# Mutating a helical minibinder against a bacterial TIR domain

The target is a TIR domain-containing protein from Alphaproteobacteria, possibly one domain of it: MGAHVFLSYASADRALADEITRSLGEAGLTVTRPDTIAAPTDGPSLDALKTALTNADVMIAIVPPTGTPGSNNVSFEVGAADALDKPVVAVTNDVSDAIDFGRFQPVSAKDLPDLVRHVRALLKGQ

The starting binder has 63 residues: SSPKEDIKKYQKNYDKYLKKYEELIKKLEEEGEISEDEESDLRMFENAIKMYKELIEERKAQL

Here is the predicted structure of the unmutated complex.
């Protein structure tokens, strides 16, 4: 079994999340997403989130535009991963939106092969 | 980071999410409704409050 990735994203970024999921799967990585661990209308329970993050080797967070729906949820999930000592990769189309994720260096959403290489480098450091 | 540094960070986050939760509950009480996105935020704020409280308790046990 390959390494496990938890992919955190707001609903507006679902298309990009699907692209990232596909690219990671082609690289042999297993991806878990919020909609994988929760009913569509409820979001994940805290226990479900903690279990998914505990099983993950790395989190990828798609940084939502500042002030958009779901930005609080992505920020919370990053905080949870950080508290569990999981490496986090912040993915963005716009560097200015990554300010709230400042200690996590942003990786461009425009170069998915580079994202995969970055994730693999983090996994080797484990 | 040390348990004392972790507690400070987690307390700051706990206070942030508690304030957000209380503000949204006040809006619901005053206006009688909140949006679907705001309902989702309430559930998330509640999860965040619980998580940071547990983290603070865990780190205090390490002191």
């Amino acid at each position: 079994m390959g390494a496990h990735v938890f992919l955190s994203y707001a609903s507006a970024d679902r298309a990009l999340a699907d692209e990232i999921t596909r690219s990671l799967g082609e690289a042999g990585l297993t991806v878990t997403r919020p909609d994988t661990i929760a009913a569509p209308t409820d979001g994940p329970s805290l226990d479900a989130l903690k279990t998914a993050l505990t099983n993950a080797d790395v989190m990828i967070a798609i940084v939502p535009p500042t002030g958009t729906p779901g930005s609080n949820n992505v920020s919370f999930e990053v905080g949870a991963a950080d508290a569990l000592d999981k490496p986090v990769v912040a993915v963005t189309n716009d560097v200015s939106d990554a300010i709230d994720f400042g200690r996590f260096q942003p990786v461009s959403a425009k170069d998915l092969p580079d994202l995969v290489r970055h994730v693999r480098a983090l996994l080797k450091g484990q | 980071s040390s348990p004392k540094e972790d507690i400070k960070k987690y307390q700051k986050n706990y206070d942030k999410y508690l304030k957000k939760y209380e503000e949204l509950i006040k809006k619901l009480e005053e206006e009688g409704e909140i949006s679907e996105d705001e309902e989702s935020d309430l559930r998330m704020f509640e999860n965040a409050i619980k998580m940071y409280k547990e983290l603070i308790e865990e780190r205090k046990a390490q002191l």

The site centres on the target's helical stretch from N72 to L84, together with L46 and K50 and nearby loops. It offers hydrophobic side chains, such as L46, F76 and A83, bordered by polar and charged ones. The binder meets it with two helices, mostly the second.

All structures and effects on binding here are predictions, and they may be mistaken. Each variant is built from and compared with the parent, the best design up to that point.

## Y17S, N47F, A48E and M51Y

What happens when these four binder residues change together?

The modelled interaction gets much weaker. All four originally lie against target F76, while N47 and M51 also reach target L46. The variant has no reliable pose, so its contacts are unknown. Removing a ring and placing a charge beside a hydrophobic patch could both be costly, but no single mutation can be blamed.

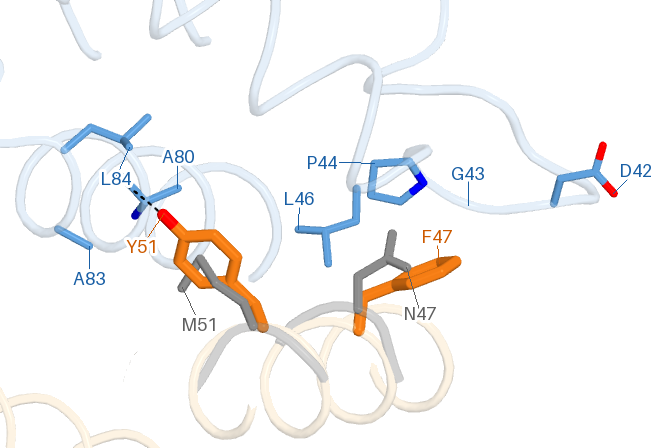
M51Y and N47F near target P44, L46, A80 and A83, with old side chains gray, new ones orange and target residues blue. Only one of the repeated predictions is pictured each time, with dashes for its possible hydrogen bonds; the description keeps to bonds found in a majority of the models.

## K20N, D41I, M44L and N47F

How does the binder respond to this largely hydrophobic set?

Its modelled interaction weakens sharply, again without a dependable pose. In the parent, K20 and D41 graze target N72, and M44 rests on target N72, N73 and F76. Phenylalanine at 47 cannot keep asparagine's hydrogen bond to the backbone of target P44. Both variants so far include N47F, which makes it a suspect, though it is never tested alone.

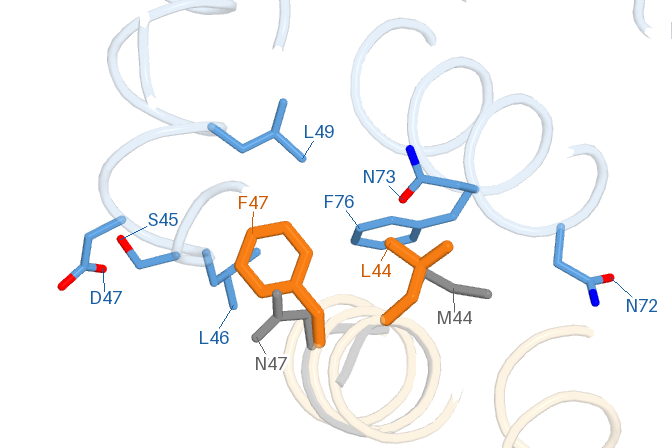
N47F and M44L, overlaid on the parent's pose, near target L46, N72, N73 and F76.

## M44F, A48T, M51S and R59Q

What comes of this redistribution of bulk along the second helix?

The result is a far weaker modelled interaction, with no trustworthy placement. Binder positions 44 and 48 grow beside target F76, while serine replaces the methionine that covered target L46, F76 and A80. R59 only brushed target A83. Crowding in one place and a gap in another are plausible causes.

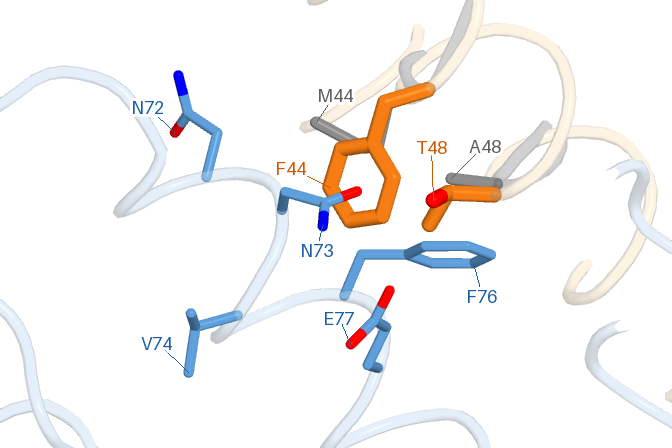
M44F and A48T, overlaid on the parent's pose, near target N72, N73 and F76.

## D41L

What does leucine do in place of the binder's D41?

The modelled interaction stays about the same. Aspartate grazes target N72, and leucine makes similarly light contact with target P69, N72 and N73. Binder Y17 and K20 gain hydrogen bonds to the target's F76 backbone and N72, respectively, while binder M44 loses target N73. Leucine seems to find little to bury itself against, and the starting design remains the parent.

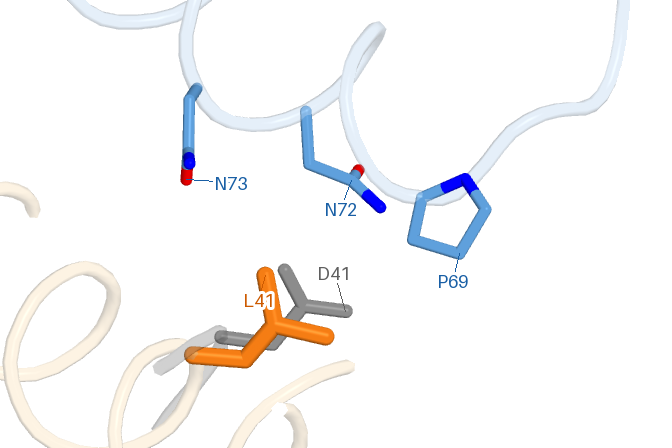
D41L beside target P69, N72 and N73.

## D6K, N47D, A48G and M51F

How does a charge reversal on the first helix combine with three mutations on the second?

The modelled interaction gets stronger, and this variant becomes the parent. Binder F51 keeps methionine's contacts with target L46, F76 and A80 and extends to K50, A83 and L84. K6 forms a salt bridge with target D85, where aspartate had no lasting contact. D47 still lies against target L46 and F76 but loses the bond to the P44 backbone, and G48 only skims F76.

Elsewhere, binder Y10 and Y52 gain hydrogen bonds to the backbone of target A83 and G79, respectively, and binder D41 settles against target N72. The broad ring and the new charge pair are both plausible contributors, but the credit belongs to the whole set.

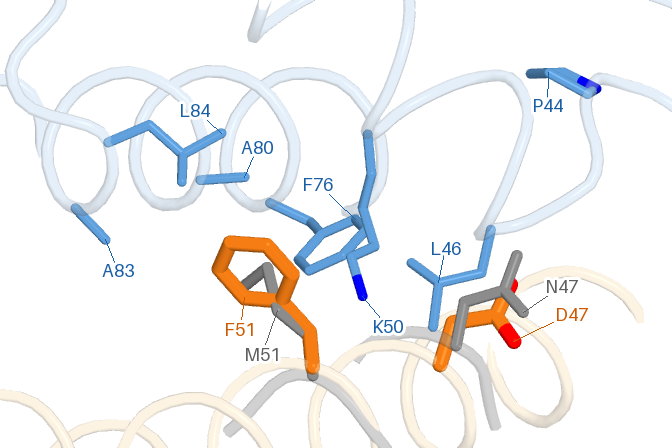
M51F and N47D among target P44, L46, K50, F76, A80, A83 and L84.

## D47L

What if the binder's new aspartate becomes leucine?

Little changes in the modelled interaction, and D47 stays. Both side chains rest on target L46 and F76. Leucine might seem the more natural partner for them, but it reaches nothing new, and the contacts do not explain why shedding the charge brings no benefit.

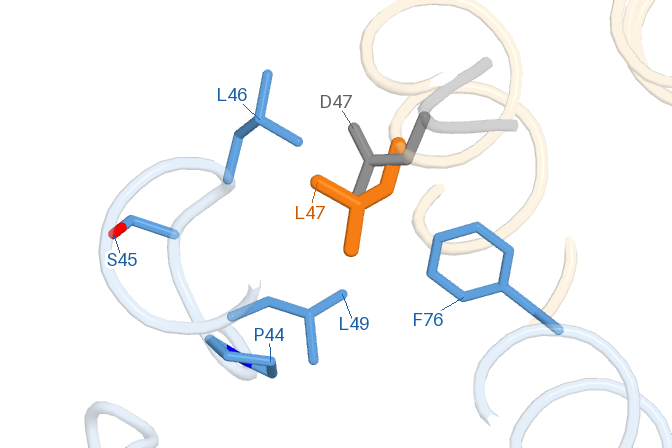
D47L near target L46, L49 and F76.

## D37T

How does threonine compare with aspartate at binder position 37?

The two give about the same modelled interaction. D37 leans on target P69, whereas threonine has no persistent partner. This loop contact appears to contribute little, and the parent is unchanged.

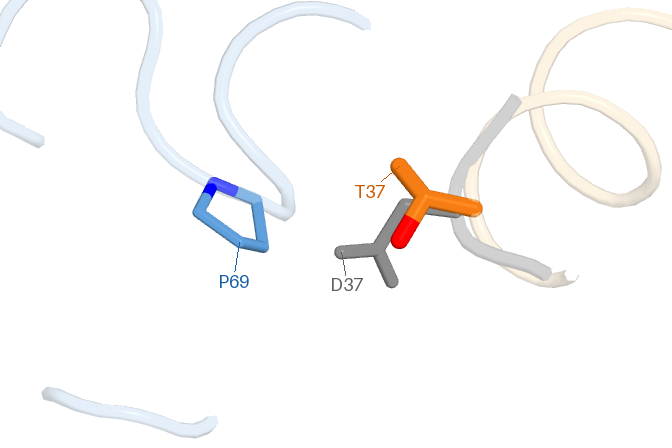
D37T beside target P69.

## R43A

What follows from trimming the binder's R43 to alanine?

The modelled interaction holds roughly level. Arginine donates a hydrogen bond to the backbone of target D42, which alanine cannot reach. An exposed bond from a flexible side chain competes with water, which may explain its low value. The mutation is not carried forward.

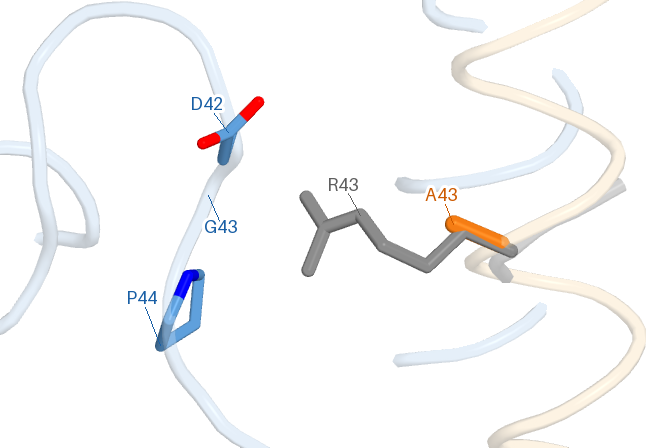
R43A near target D42, G43 and P44.

## M44T

How does the binder fare with threonine in place of M44?

Its modelled interaction gets stronger, and T44 joins the parent. Threonine keeps methionine's contacts with target N72, N73 and F76 and adds a hydrogen bond to N73. With a hydroxyl for an amide and a methyl group for packing, it seems well matched to this partly polar spot. Here the gain can be assigned to one mutation.

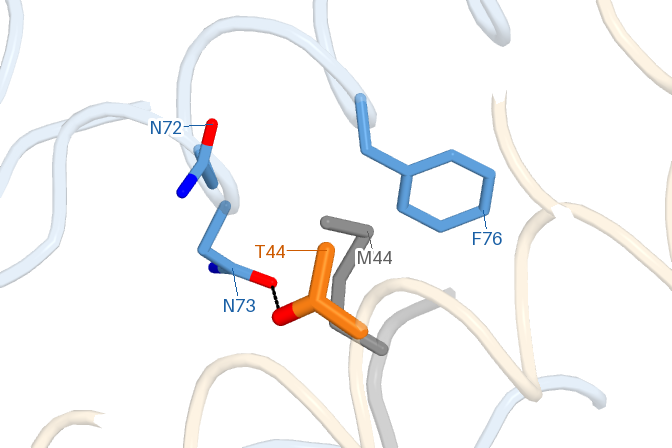
M44T among target N72, N73 and F76.

## K9W, D41N, F51L and Y52A

What is the effect of adding a ring to the first helix and removing two from the second?

The modelled interaction becomes much weaker. Binder W9 trades the salt bridge with target D82 for packing on A83. L51 no longer reaches target A83 or L84, and A52 loses the bond to the G79 backbone. N41 preserves the packing and hydrogen bond that D41 now makes with target N72, but T44 packs less against target N73. Reduced coverage by positions 51 and 52 is a likely, though unisolated, cause.

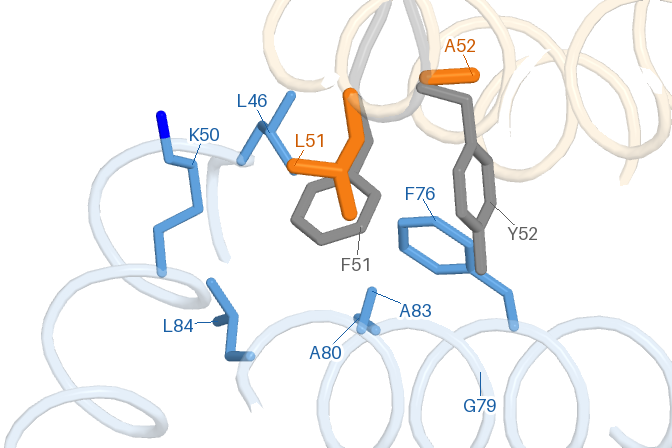
F51L and Y52A near target L46, F76, G79, A80, A83 and L84.

## Y10T, Y17D, D47S and F51W

What happens with a larger ring at 51 and smaller residues at 10, 17 and 47?

A large drop in the modelled interaction follows. Binder T10 and D17 lose the tyrosines' contacts with target A83 and F76, and S47 keeps F76 but not L46. W51 reaches target L49 and L53 while giving up L46 and A83. Binder R59 gains a bond to the target's A83 backbone, but T44 loses its bond to N73. Tryptophan evidently does not offset these losses, though its own effect is unknown.

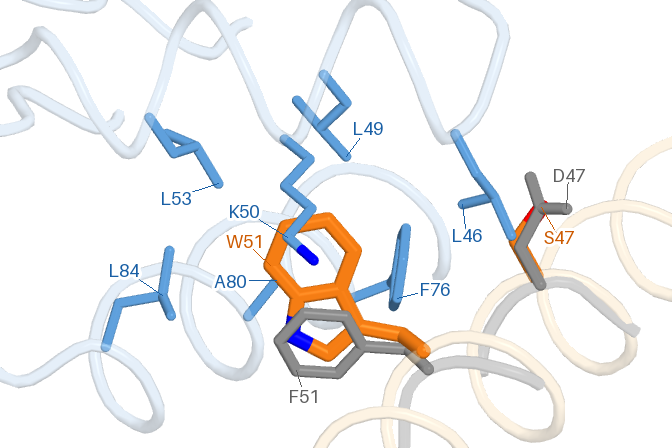
F51W and D47S near target L46, L49, L53, F76 and L84.

## Y52Q

How does glutamine serve in place of the binder's Y52?

The modelled interaction gets weaker. Glutamine loses the hydrogen bond to the backbone of target G79 and merely brushes A83. Binder F51 also slips off target F76 and A83, and T44 loses its bond to target N73. New links from binder K9 to the target's D82 backbone and from binder E58 to target K50 do not compensate. Tyrosine probably helps seat the whole helix.

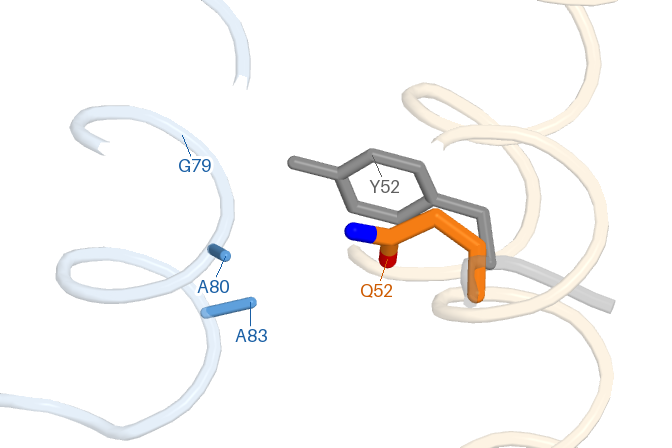
Y52Q near target G79, A80 and A83.

## D37Y, D41E, Y52D and L55S

What do these four mutations along the second helix produce?

They leave the modelled interaction far weaker. Binder Y37 still touches target P69, and E41 keeps the hydrogen bond to target N72 but not the packing. D52 and S55 lose contact with target G79 and A83, respectively. Binder T44 loses target F76 and its bond to N73, and F51 loses A83, despite new links from binder S1 and E58 to target D85 and K50. The pattern resembles Y52Q, suggesting that losing tyrosine is part of the cost.

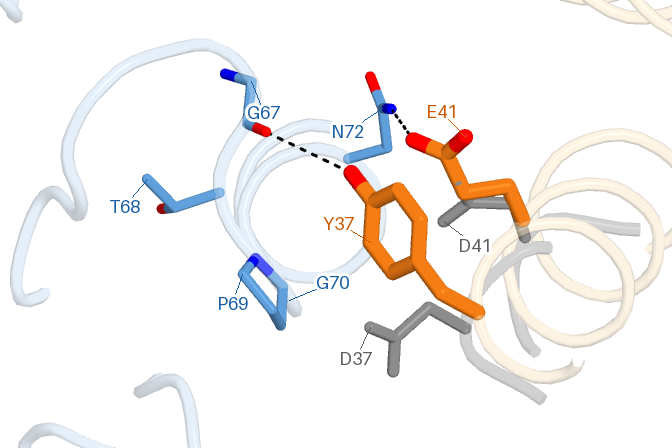
D37Y and D41E near target T68, P69, G70 and N72.

## E54D

What does shortening the binder's E54 do?

It leaves the modelled interaction essentially unchanged. Aspartate keeps the salt bridge with target K50, whose flexible side chain can presumably meet either acid. The parent retains E54.

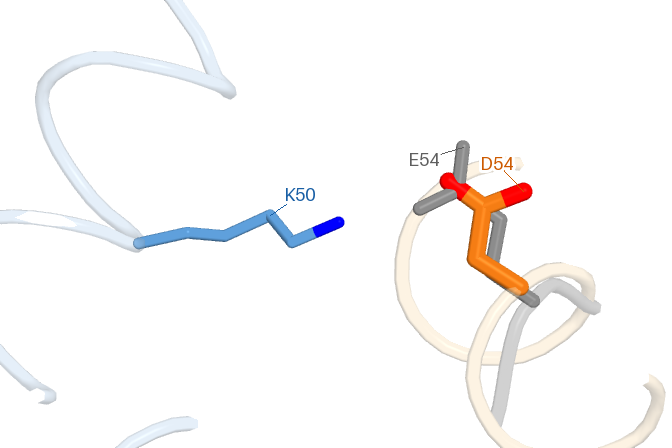
E54D beside target K50.

## K9Y

How does tyrosine compare with the binder's K9?

The modelled interaction is about as strong as before. The salt bridge with target D82 gives way to a hydrogen bond with the same residue, plus packing on target A83. The exchange looks even, and K9 stays.

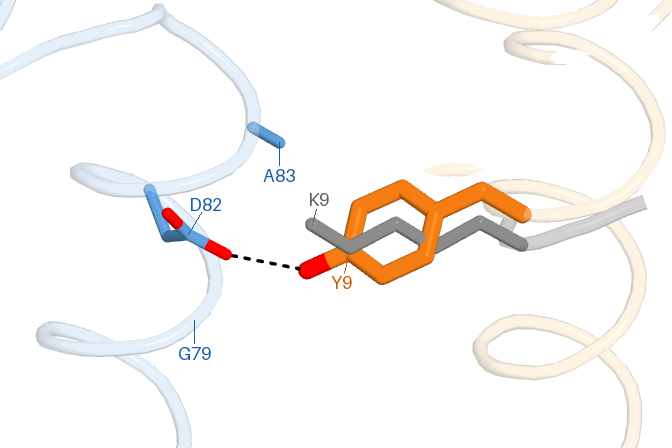
K9Y near target G79, D82 and A83.

## Y17I

What happens when isoleucine replaces the binder's Y17?

There is no clear shift in the modelled interaction. Tyrosine packs against target F76, while isoleucine only grazes it, so the ring seems dispensable. The earlier serine and aspartate came with other mutations, leaving tolerance for small polar residues unsettled. Y17 is retained.

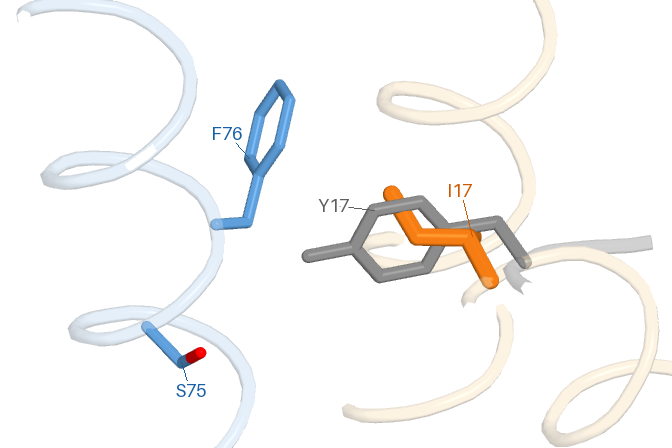
Y17I beside target S75 and F76.

## The resulting design

The best design overall is the M44T variant, which also carries D6K, N47D, A48G and M51F: SSPKEKIKKYQKNYDKYLKKYEELIKKLEEEGEISEDEESDLRTFEDGIKFYKELIEERKAQL

Its modelled interaction is far stronger than that of the starting binder, and its interface is predicted with confidence.

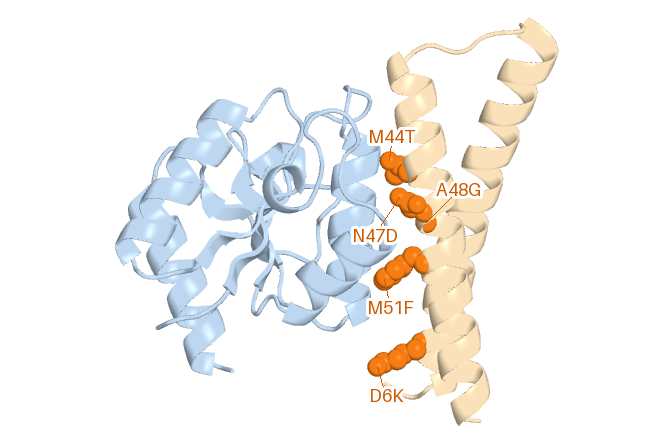
The final complex, with the target pale blue, the binder pale orange and the side chains that differ from the start as orange spheres.

## What does this target want from a binder?

The predictions favor broad hydrophobic coverage of target L46, F76, A80, A83 and L84, supplied by phenylalanine at binder position 51. They favor tyrosine at 52, bonded to the target's G79 backbone, and a small hydroxyl-bearing threonine at 44, bonded to target N73. The support for 44 and 52 comes from single mutations. That for F51, G48, Y10 on target A83 and K6 opposite target D85 comes only from combinations.

Other binder positions look more permissive: 9 accepts lysine or tyrosine, 17 tyrosine or isoleucine, 47 aspartate or leucine, and 54 either acid. The contacts at 37 and 43 appear expendable.

The predictions argue against replacing Y52 and, less decisively, against shrinking position 51 or changing several residues around target F76 in ways that crowd or uncover it. Swapping an acid for leucine at 41 or 47 brings no modelled gain.